Q: The target is a bacterial SUKH-3 domain-containing protein, with this sequence: MYIKKLSREKQYLAFLQMAGWYEERKVDVSDYQTEAYNRYIKLTTKALNFIEEFTGLEPYIQFTYKDAGDEIFYDFDFNLNVEEASKCYSTKDYHAISKFAKEKCLCLGTLGYYYPGVLAISETGRLYLKHDYNDFVKEFLSMTEIIASELKTCDDLTAIRVAK

The starting minibinder is: QEEEKKQLKSFLKFMLEIFEELINDDEEDLKDAIEFFKEYLKNNGLEEIVKEIEESKGDAKAQVIKILELLKEYIESFDQ

Folding the sequences together gives this model.
């Protein structure tokens, strides 16, 4: 689907809609609740609501953009499931998040493109993203803020699709 | 099934907004959006709507006008 003539806000919404997101999405999160319990992480309602809304999306959305006349393709990862999340706890990126946040965080999985980052959520619902290729942790309040930040350098978005 | 209906309703509302933004765009972009949307409808068991779109006479803009009418009526049916 061509998206280049959409507003930037509509372009981000297209990523979510293609990934299977919908308004008032609420999916089963019992696996994440078990993981949090086993790790002594007490999630607020705000944190649980975010997890209910965004876990289990289509893990890969292919997108296209133009840079200097070249057409470039990437997969945007929404790899947000308990299996992927469990692998993240042993990473240096999770330890960087934990040190930065100075509170316990639940890993959610991986998100973004071109070496996707570790996504984690605090007990109070703050979101942290850390990519292996940089030295800093990004903090966000919403999924829309994360998508906007991740696509910041992709100005000329042209198309998206679900890889089947 | 309740989740599938919510996802369908949300996607149809999103496509309504897309077609409203694109209606005055060039024919290539309109045709791309129309073909994408028809495939989505087929995959969701809405082939009757696809037939109504294909029976519309005229260019891509005429098909978008028909799509807008059909979507508004169909989305309203979810609220009943």
């Amino acid at each position: 689907m061509y998206i280049k003539k959409l507003s930037r806000e509509k372009q981000y919404l297209a990523f979510l809609q293609m990934a299977g997101w919908y308004e008032e999405r609420k999916v089963d999160v019992s696996d994440y609740q078990t993981e949090a319990y086993n790790r002594y992480i007490k999630l607020t309602t705000k944190a649980l609501n975010f997890i209910e809304e965004f876990t289990g999306l289509e893990p890969y959305i292919q997108f296209t953009y133009k840079d200097a006349g070249d057409e470039i393709f990437y997969d945007f990862d929404f790899n947000l499931n308990v299996e992927e999340a469990s692998k993240c706890y042993s990473t240096k990126d999770y330890h960087a998040i934990s040190k930065f946040a100075k509170e316990k965080c639940l890993c959610l999985g991986t998100l973004g493109y071109y070496y996707p980052g570790v996504l984690a959520i605090s007990e109070t619902g703050r979101l942290y993203l850390k990519h292996d290729y940089n030295d800093f942790v990004k903090e966000f309040l919403s999924m829309t803020e994360i998508i906007a930040s991740e696509l910041k350098t992709c100005d000329d978005l042209t198309a998206i699709r679900v890889a089947k | 099934q309740e989740e599938e209906k919510k996802q369908l309703k949300s996607f149809l509302k999103f496509m309504l907004e897309i077609f409203e933004e694109l209606i005055n765009d060039d024919e290539e972009d309109l045709k791309d959006a129309i073909e994408f949307f028809k495939e989505y409808l087929k995959n969701n068991g809405l082939e009757e709507i696809v037939k109504e779109i294909e029976e519309s006479k005229g260019d891509a803009k005429a098909q978008v006008i028909k799509i807008l009418e059909l979507l508004k009526e169909y989305i309203e049916s979810f609220d009943q």

All structures and outcomes here come from computation rather than experiment.

In the first round, what do the substitutions E3A, F11Y and F14Y do to the binder's first helix?

A: The modelled interface deteriorates sharply, leaving no reliable pose. In the starting design, E3 hydrogen-bonds to the target's Y22, F11 lies against target Q17, and F14 covers target L13, A14 and Q17. Alanine cannot make that bond, and the added hydroxyls may be hard to bury against the target's helix. The starting design remains the baseline, the best so far.

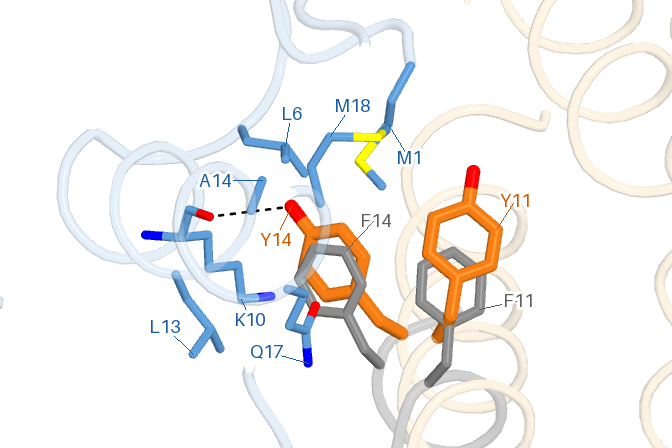
F14Y and F11Y near target L13, A14 and Q17, with old side chains in gray, new ones in orange and target residues in blue. Each close-up shows one of several predicted models, with close polar atoms joined by dashes; some don't hold up in repeat predictions, and the text doesn't count them.

Q: What about S10V with E21P, in the same helix?

A: Computed binding goes far down, and the binder has no dependable placement. Its S10 hydrogen-bonds to target Q17 and touches target Y22, while its E21 forms a salt bridge with target K10. Valine lacks the hydroxyl, and proline both removes the charge and tends to break helices, so either could be responsible.

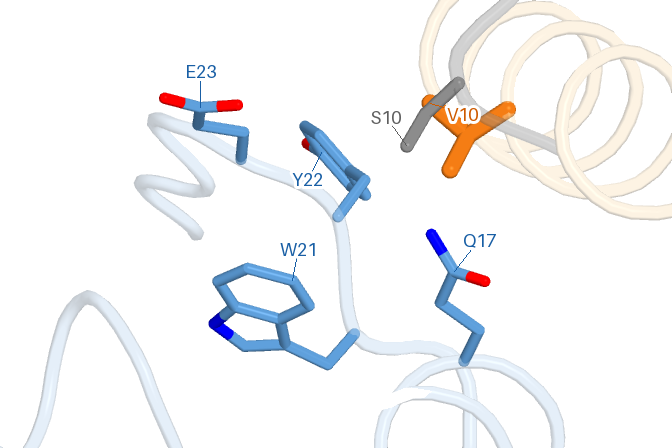
S10V with target Q17, W21, Y22 and E23.

Q: And E3Q with E21F?

A: This pair is predicted to impair binding. The binder's Q3 only grazes target Y22 and K26, without the old hydrogen bond. F21 settles against target K5 and L6 but gives up the salt bridge to target K10. The new nonpolar contact apparently does not repay the lost polar ones.

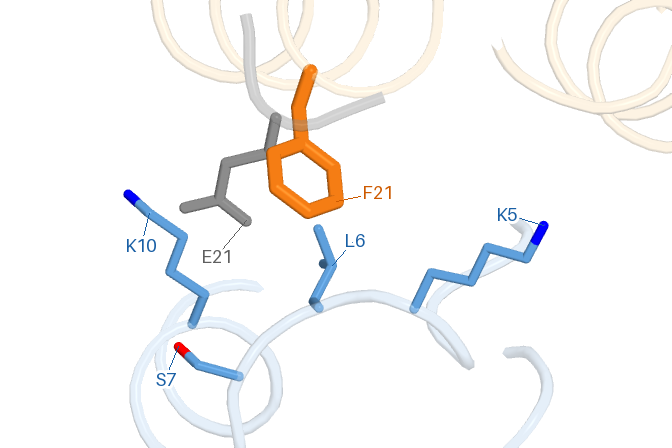
E21F with target K5, L6 and K10.

Q: How does E3V with S10I fare?

A: Computed binding drops steeply, with no trustworthy pose. Both new side chains are purely hydrocarbon, so neither can keep the original hydrogen bonds to target Y22 and Q17. That loss is a plausible cause.

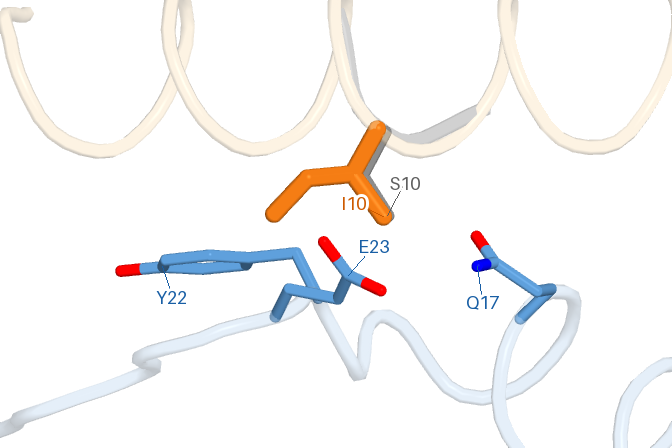
S10I, laid onto the earlier design's pose, with target Q17, Y22 and E23.

Q: What happens with E3W and Q7T, near the start of the first helix?

A: The modelled interface deteriorates. Despite its size, the binder's W3 merely brushes target Y22. Its Q7 used to rest on that ring too, whereas the shorter T7 meets target G20 instead. Farther away, binder M15 loses target M1 and binder D25 stops packing against target K5, suggesting that a looser hold on the tyrosine shifts the whole helix.

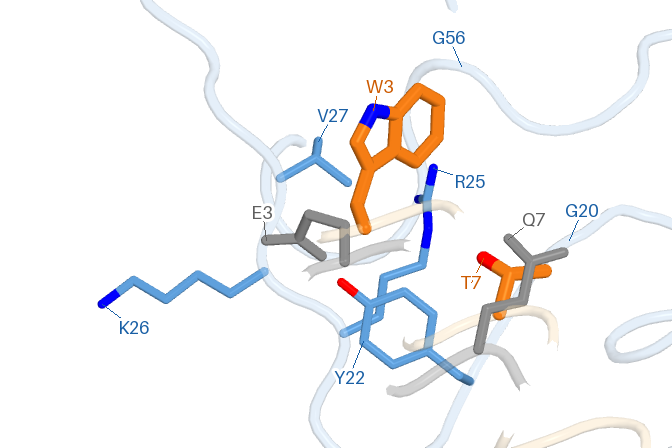
Q7T and E3W with target G20, Y22 and K26.

Q: Next are F11H and F14E, plus D29E in the second helix.

A: They are predicted to impair binding severely, and no convincing pose emerges. The binder's phenylalanines give way to a polar ring and a charge, and glutamate seems especially ill suited to covering target L13 and A14. D29E keeps the charge that pairs with target K5, making it the less likely culprit.

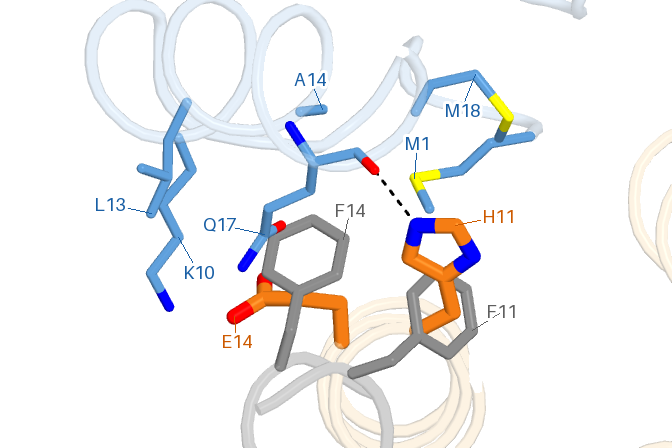
F14E and F11H with target L13, A14, Q17 and M18.

Q: What do Q7L and S10F do?

A: Computed binding goes down, and the pose becomes uncertain. Both binder positions originally touch target Y22. Leucine could in principle lie against that ring, but phenylalanine removes the hydroxyl that bonds to target Q17 and may crowd a space that fits serine.

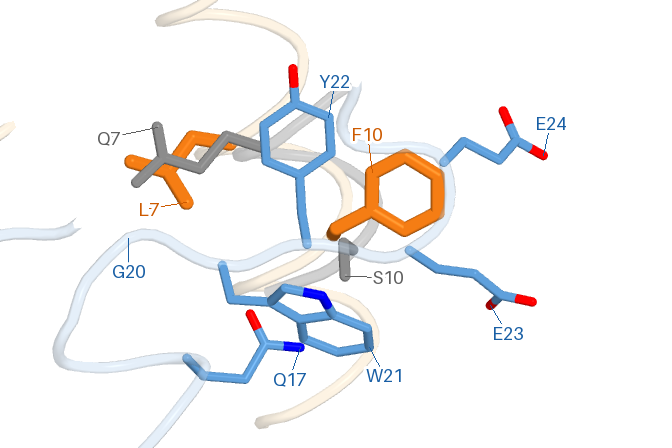
S10F and Q7L with target Q17, G20, Y22 and E23.

Q: How about F11L, M15P and D32E?

A: The modelled interface deteriorates greatly, with no settled pose. In the baseline, F11 meets target Q17, M15 meets target M1, and D32, on the second helix, lies against target Y2 and hydrogen-bonds to its backbone. Proline in the middle of the binding helix is the obvious suspect, though the other changes may contribute.

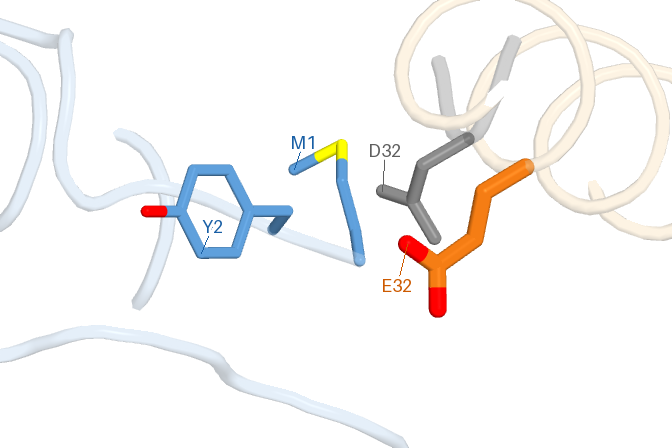
D32E with target M1 and Y2.

Q: And F14I, D29N and D32G?

A: Computed binding falls a long way, again without a credible pose. Isoleucine is hydrophobic but lacks the broad face that binder F14 lays over the target's helix. Asparagine cannot form D29's salt bridge with target K5, and glycine has no side chain for target Y2. Their separate costs are unknown.

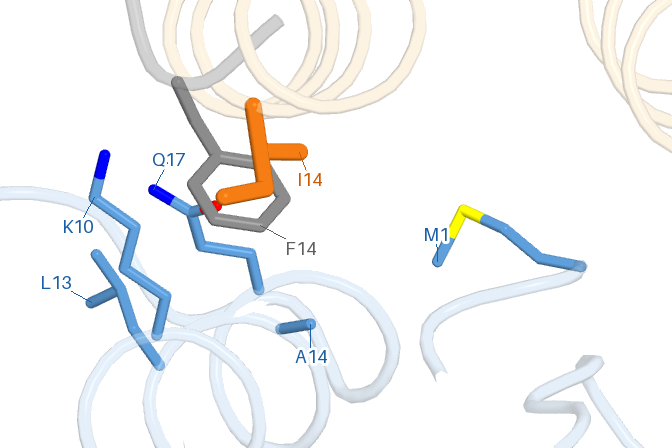
F14I with target L13, A14 and Q17.

Q: What if S10I is paired with F36H?

A: A large loss of binding is predicted, and the binder cannot be placed with confidence. Its F36, in the second helix, nestles against target M1 and M18, greasy side chains that probably favor phenylalanine over polar histidine. But S10I again removes the hydroxyl, so histidine cannot take the blame alone.

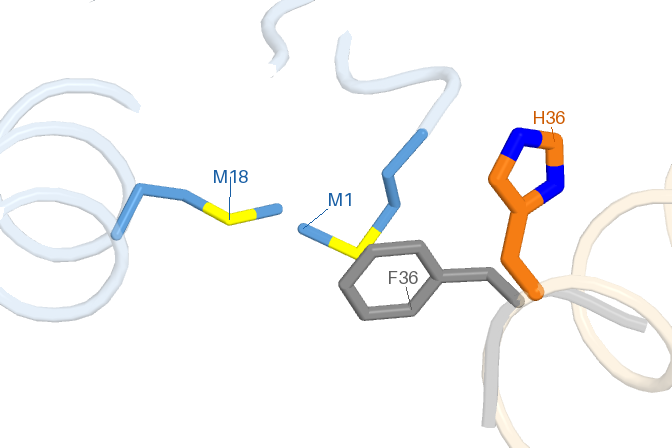
F36H, laid onto the earlier design's pose, with target M1 and M18.

Q: What comes of K6A, Q7R and A33Y?

A: The modelled interface improves, and this becomes the baseline. The binder's A6 still touches target Y22, while its long R7 spans target G20 and Y22. On the second helix, A33 had no lasting contact, but Y33 reaches target Y2, packing against it and hydrogen-bonding to its backbone. Binder F11 also gains target M18, although E3 loses its hydrogen bond to target Y22 and M15 leaves target M1. Fuller coverage at both ends of the site may explain the gain, but no single substitution can be credited.

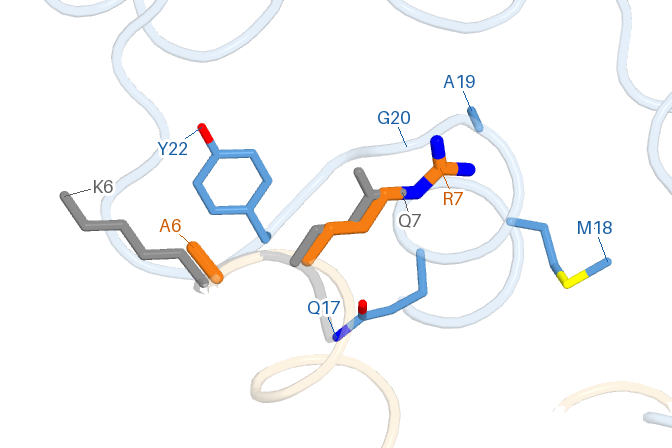
Q7R and K6A with target G20 and Y22.

Q: From there, what do A6G, E17S and E21K do?

A: Computed binding goes down. The binder's E17 and E21 both form salt bridges with target K10. Serine keeps only a hydrogen bond to it, and K21, now of like charge, makes no lasting contact. G6 scarcely reaches target Y22, and binder F11 loses target M18. Weaker charge pairing probably matters, and glycine may also loosen the helix.

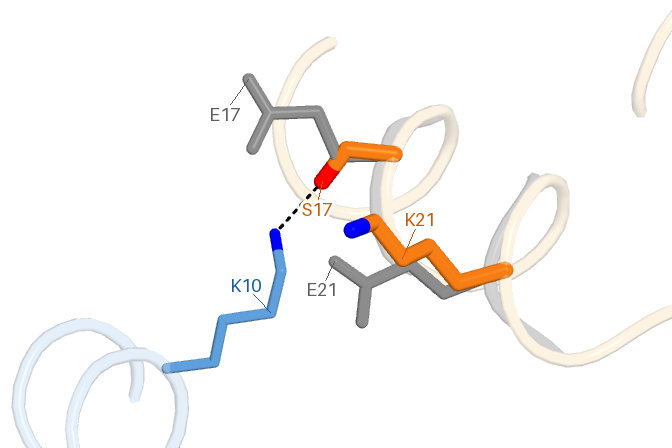
E17S and E21K with target K10.

Q: And R7I with D29E?

A: Computed binding is essentially unchanged, so the baseline stays. The binder's I7 covers target G20 and Y22 just as arginine does, suggesting that packing counts for more than charge there. E29 still touches target K5 but loses the salt bridge and the contact with target Y2. Binder S10 also loses a hydrogen bond that it makes to the backbone of target E23 in the baseline. The contacts do not explain why these losses cost so little.

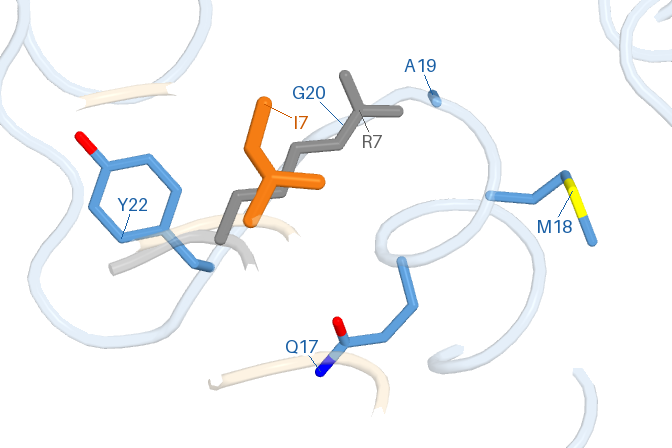
R7I with target G20 and Y22.

Q: What about L22D, late in the first helix, with Y33V?

A: Together they are predicted to impair binding heavily. The binder's L22 lies along target K5, whereas D22 hardly touches target K5 or L6, despite a charge that could attract lysine. V33 barely reaches target Y2 and cannot make the backbone hydrogen bond. Binder D25, in the loop, also loses its packing and salt bridge with target K5, and F11 loses target M18. Large side chains here seem to support the hold on the target's N-terminal stretch.

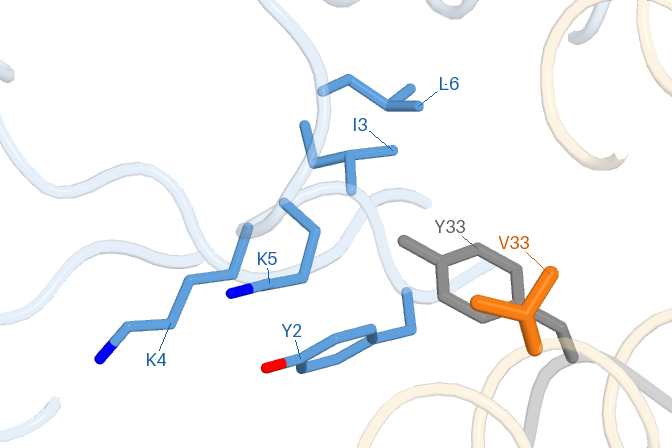
Y33V with target Y2, I3, K4, K5 and L6.

Q: How do S10T and D32N fare?

A: Computed binding goes up, and both substitutions join the baseline. The binder's T10 keeps the hydrogen bond to the backbone of target E23 and the contact with target Y22, and it packs against target Q17 in place of hydrogen-bonding to it. Threonine resembles valine in shape but retains a hydroxyl, which may be why it is accommodated. Binder D32 has no steady contact in the previous baseline, while neutral N32 rests on target Y2. Either change could drive the gain, which comes despite binder F11 leaving target M18 and D25 no longer packing against target K5.

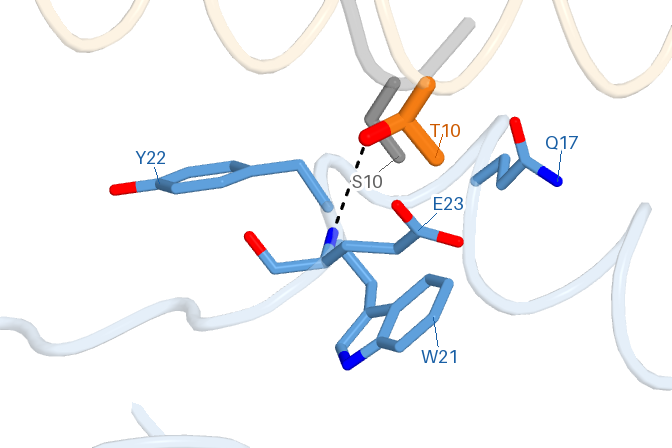
S10T with target Q17, Y22 and E23.

Q: What do K38L and E39L do, farther along the second helix?

A: The modelled interface is about the same, and neither is kept. These binder positions make no steady target contact before or after, so the leucines presumably have nothing on the target to cover.

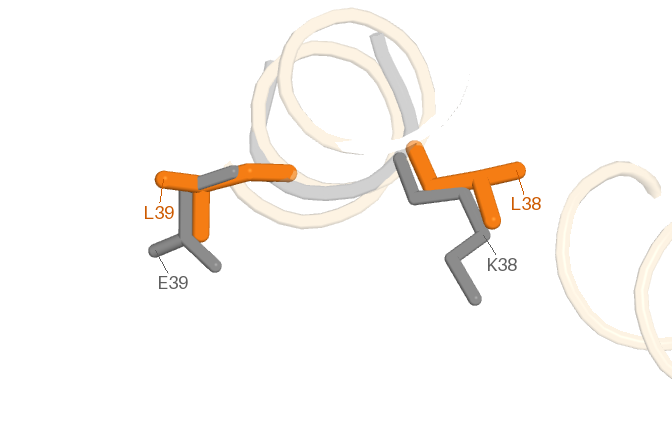
K38L and E39L, with no target residue close enough to draw.

Q: And E39L with N43K?

A: Computed binding holds level, leaving the baseline as it is. Neither binder position engages the target with either side chain, so the shift toward positive charge appears to find no partner.

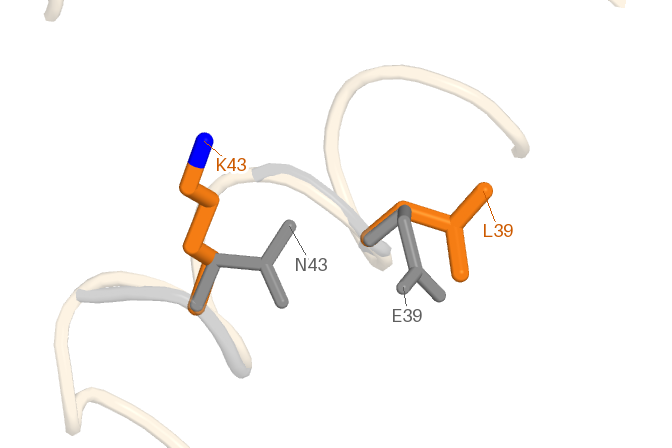
E39L and N43K, with no target residue near enough to show.

Q: Which design is best overall?

A: The one carrying K6A, Q7R, S10T, D32N and A33Y. Its modelled interface is confident and greatly improved over the start. Its sequence is: QEEEKARLKTFLKFMLEIFEELINDDEEDLKNYIEFFKEYLKNNGLEEIVKEIEESKGDAKAQVIKILELLKEYIESFDQ

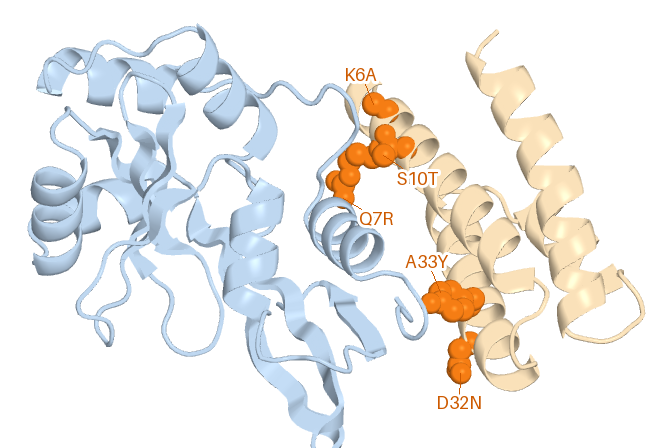
The final complex, with the target in pale blue, the binder in pale orange and the side chains that differ from the start as orange spheres.

Q: What does this target want from a binder?

A: The predictions favor a hydrophobic center with polar anchors on either side, though grouped substitutions make each position's role an inference. In the center, binder F11, F14, I18 and F36 cover target M1, L6, L13, A14, Q17 and M18.

Around target Y22, they favor alanine at binder position 6, a side chain such as arginine or isoleucine at 7 that also covers target G20, and threonine at 10, small enough to fit and able to bond to the backbone of target E23. Binder E3 stays against the same ring.

On the other side, they favor acids: binder E17 and E21 for target K10, and D25, D26 and D29 for target K5. Binder N32 and Y33 hold target Y2, and in the final model Y33 also packs against target I3 and L6, with its hydrogen bond now going to the backbone of target K4.

The predictions discourage helix prolines, replacing the central phenylalanines, purely hydrophobic residues at binder position 10, removing the acids facing target K10, and shrinking positions 22 and 33 together. The changes at binder positions 38, 39 and 43, which lack steady target contact, bring no predicted gain.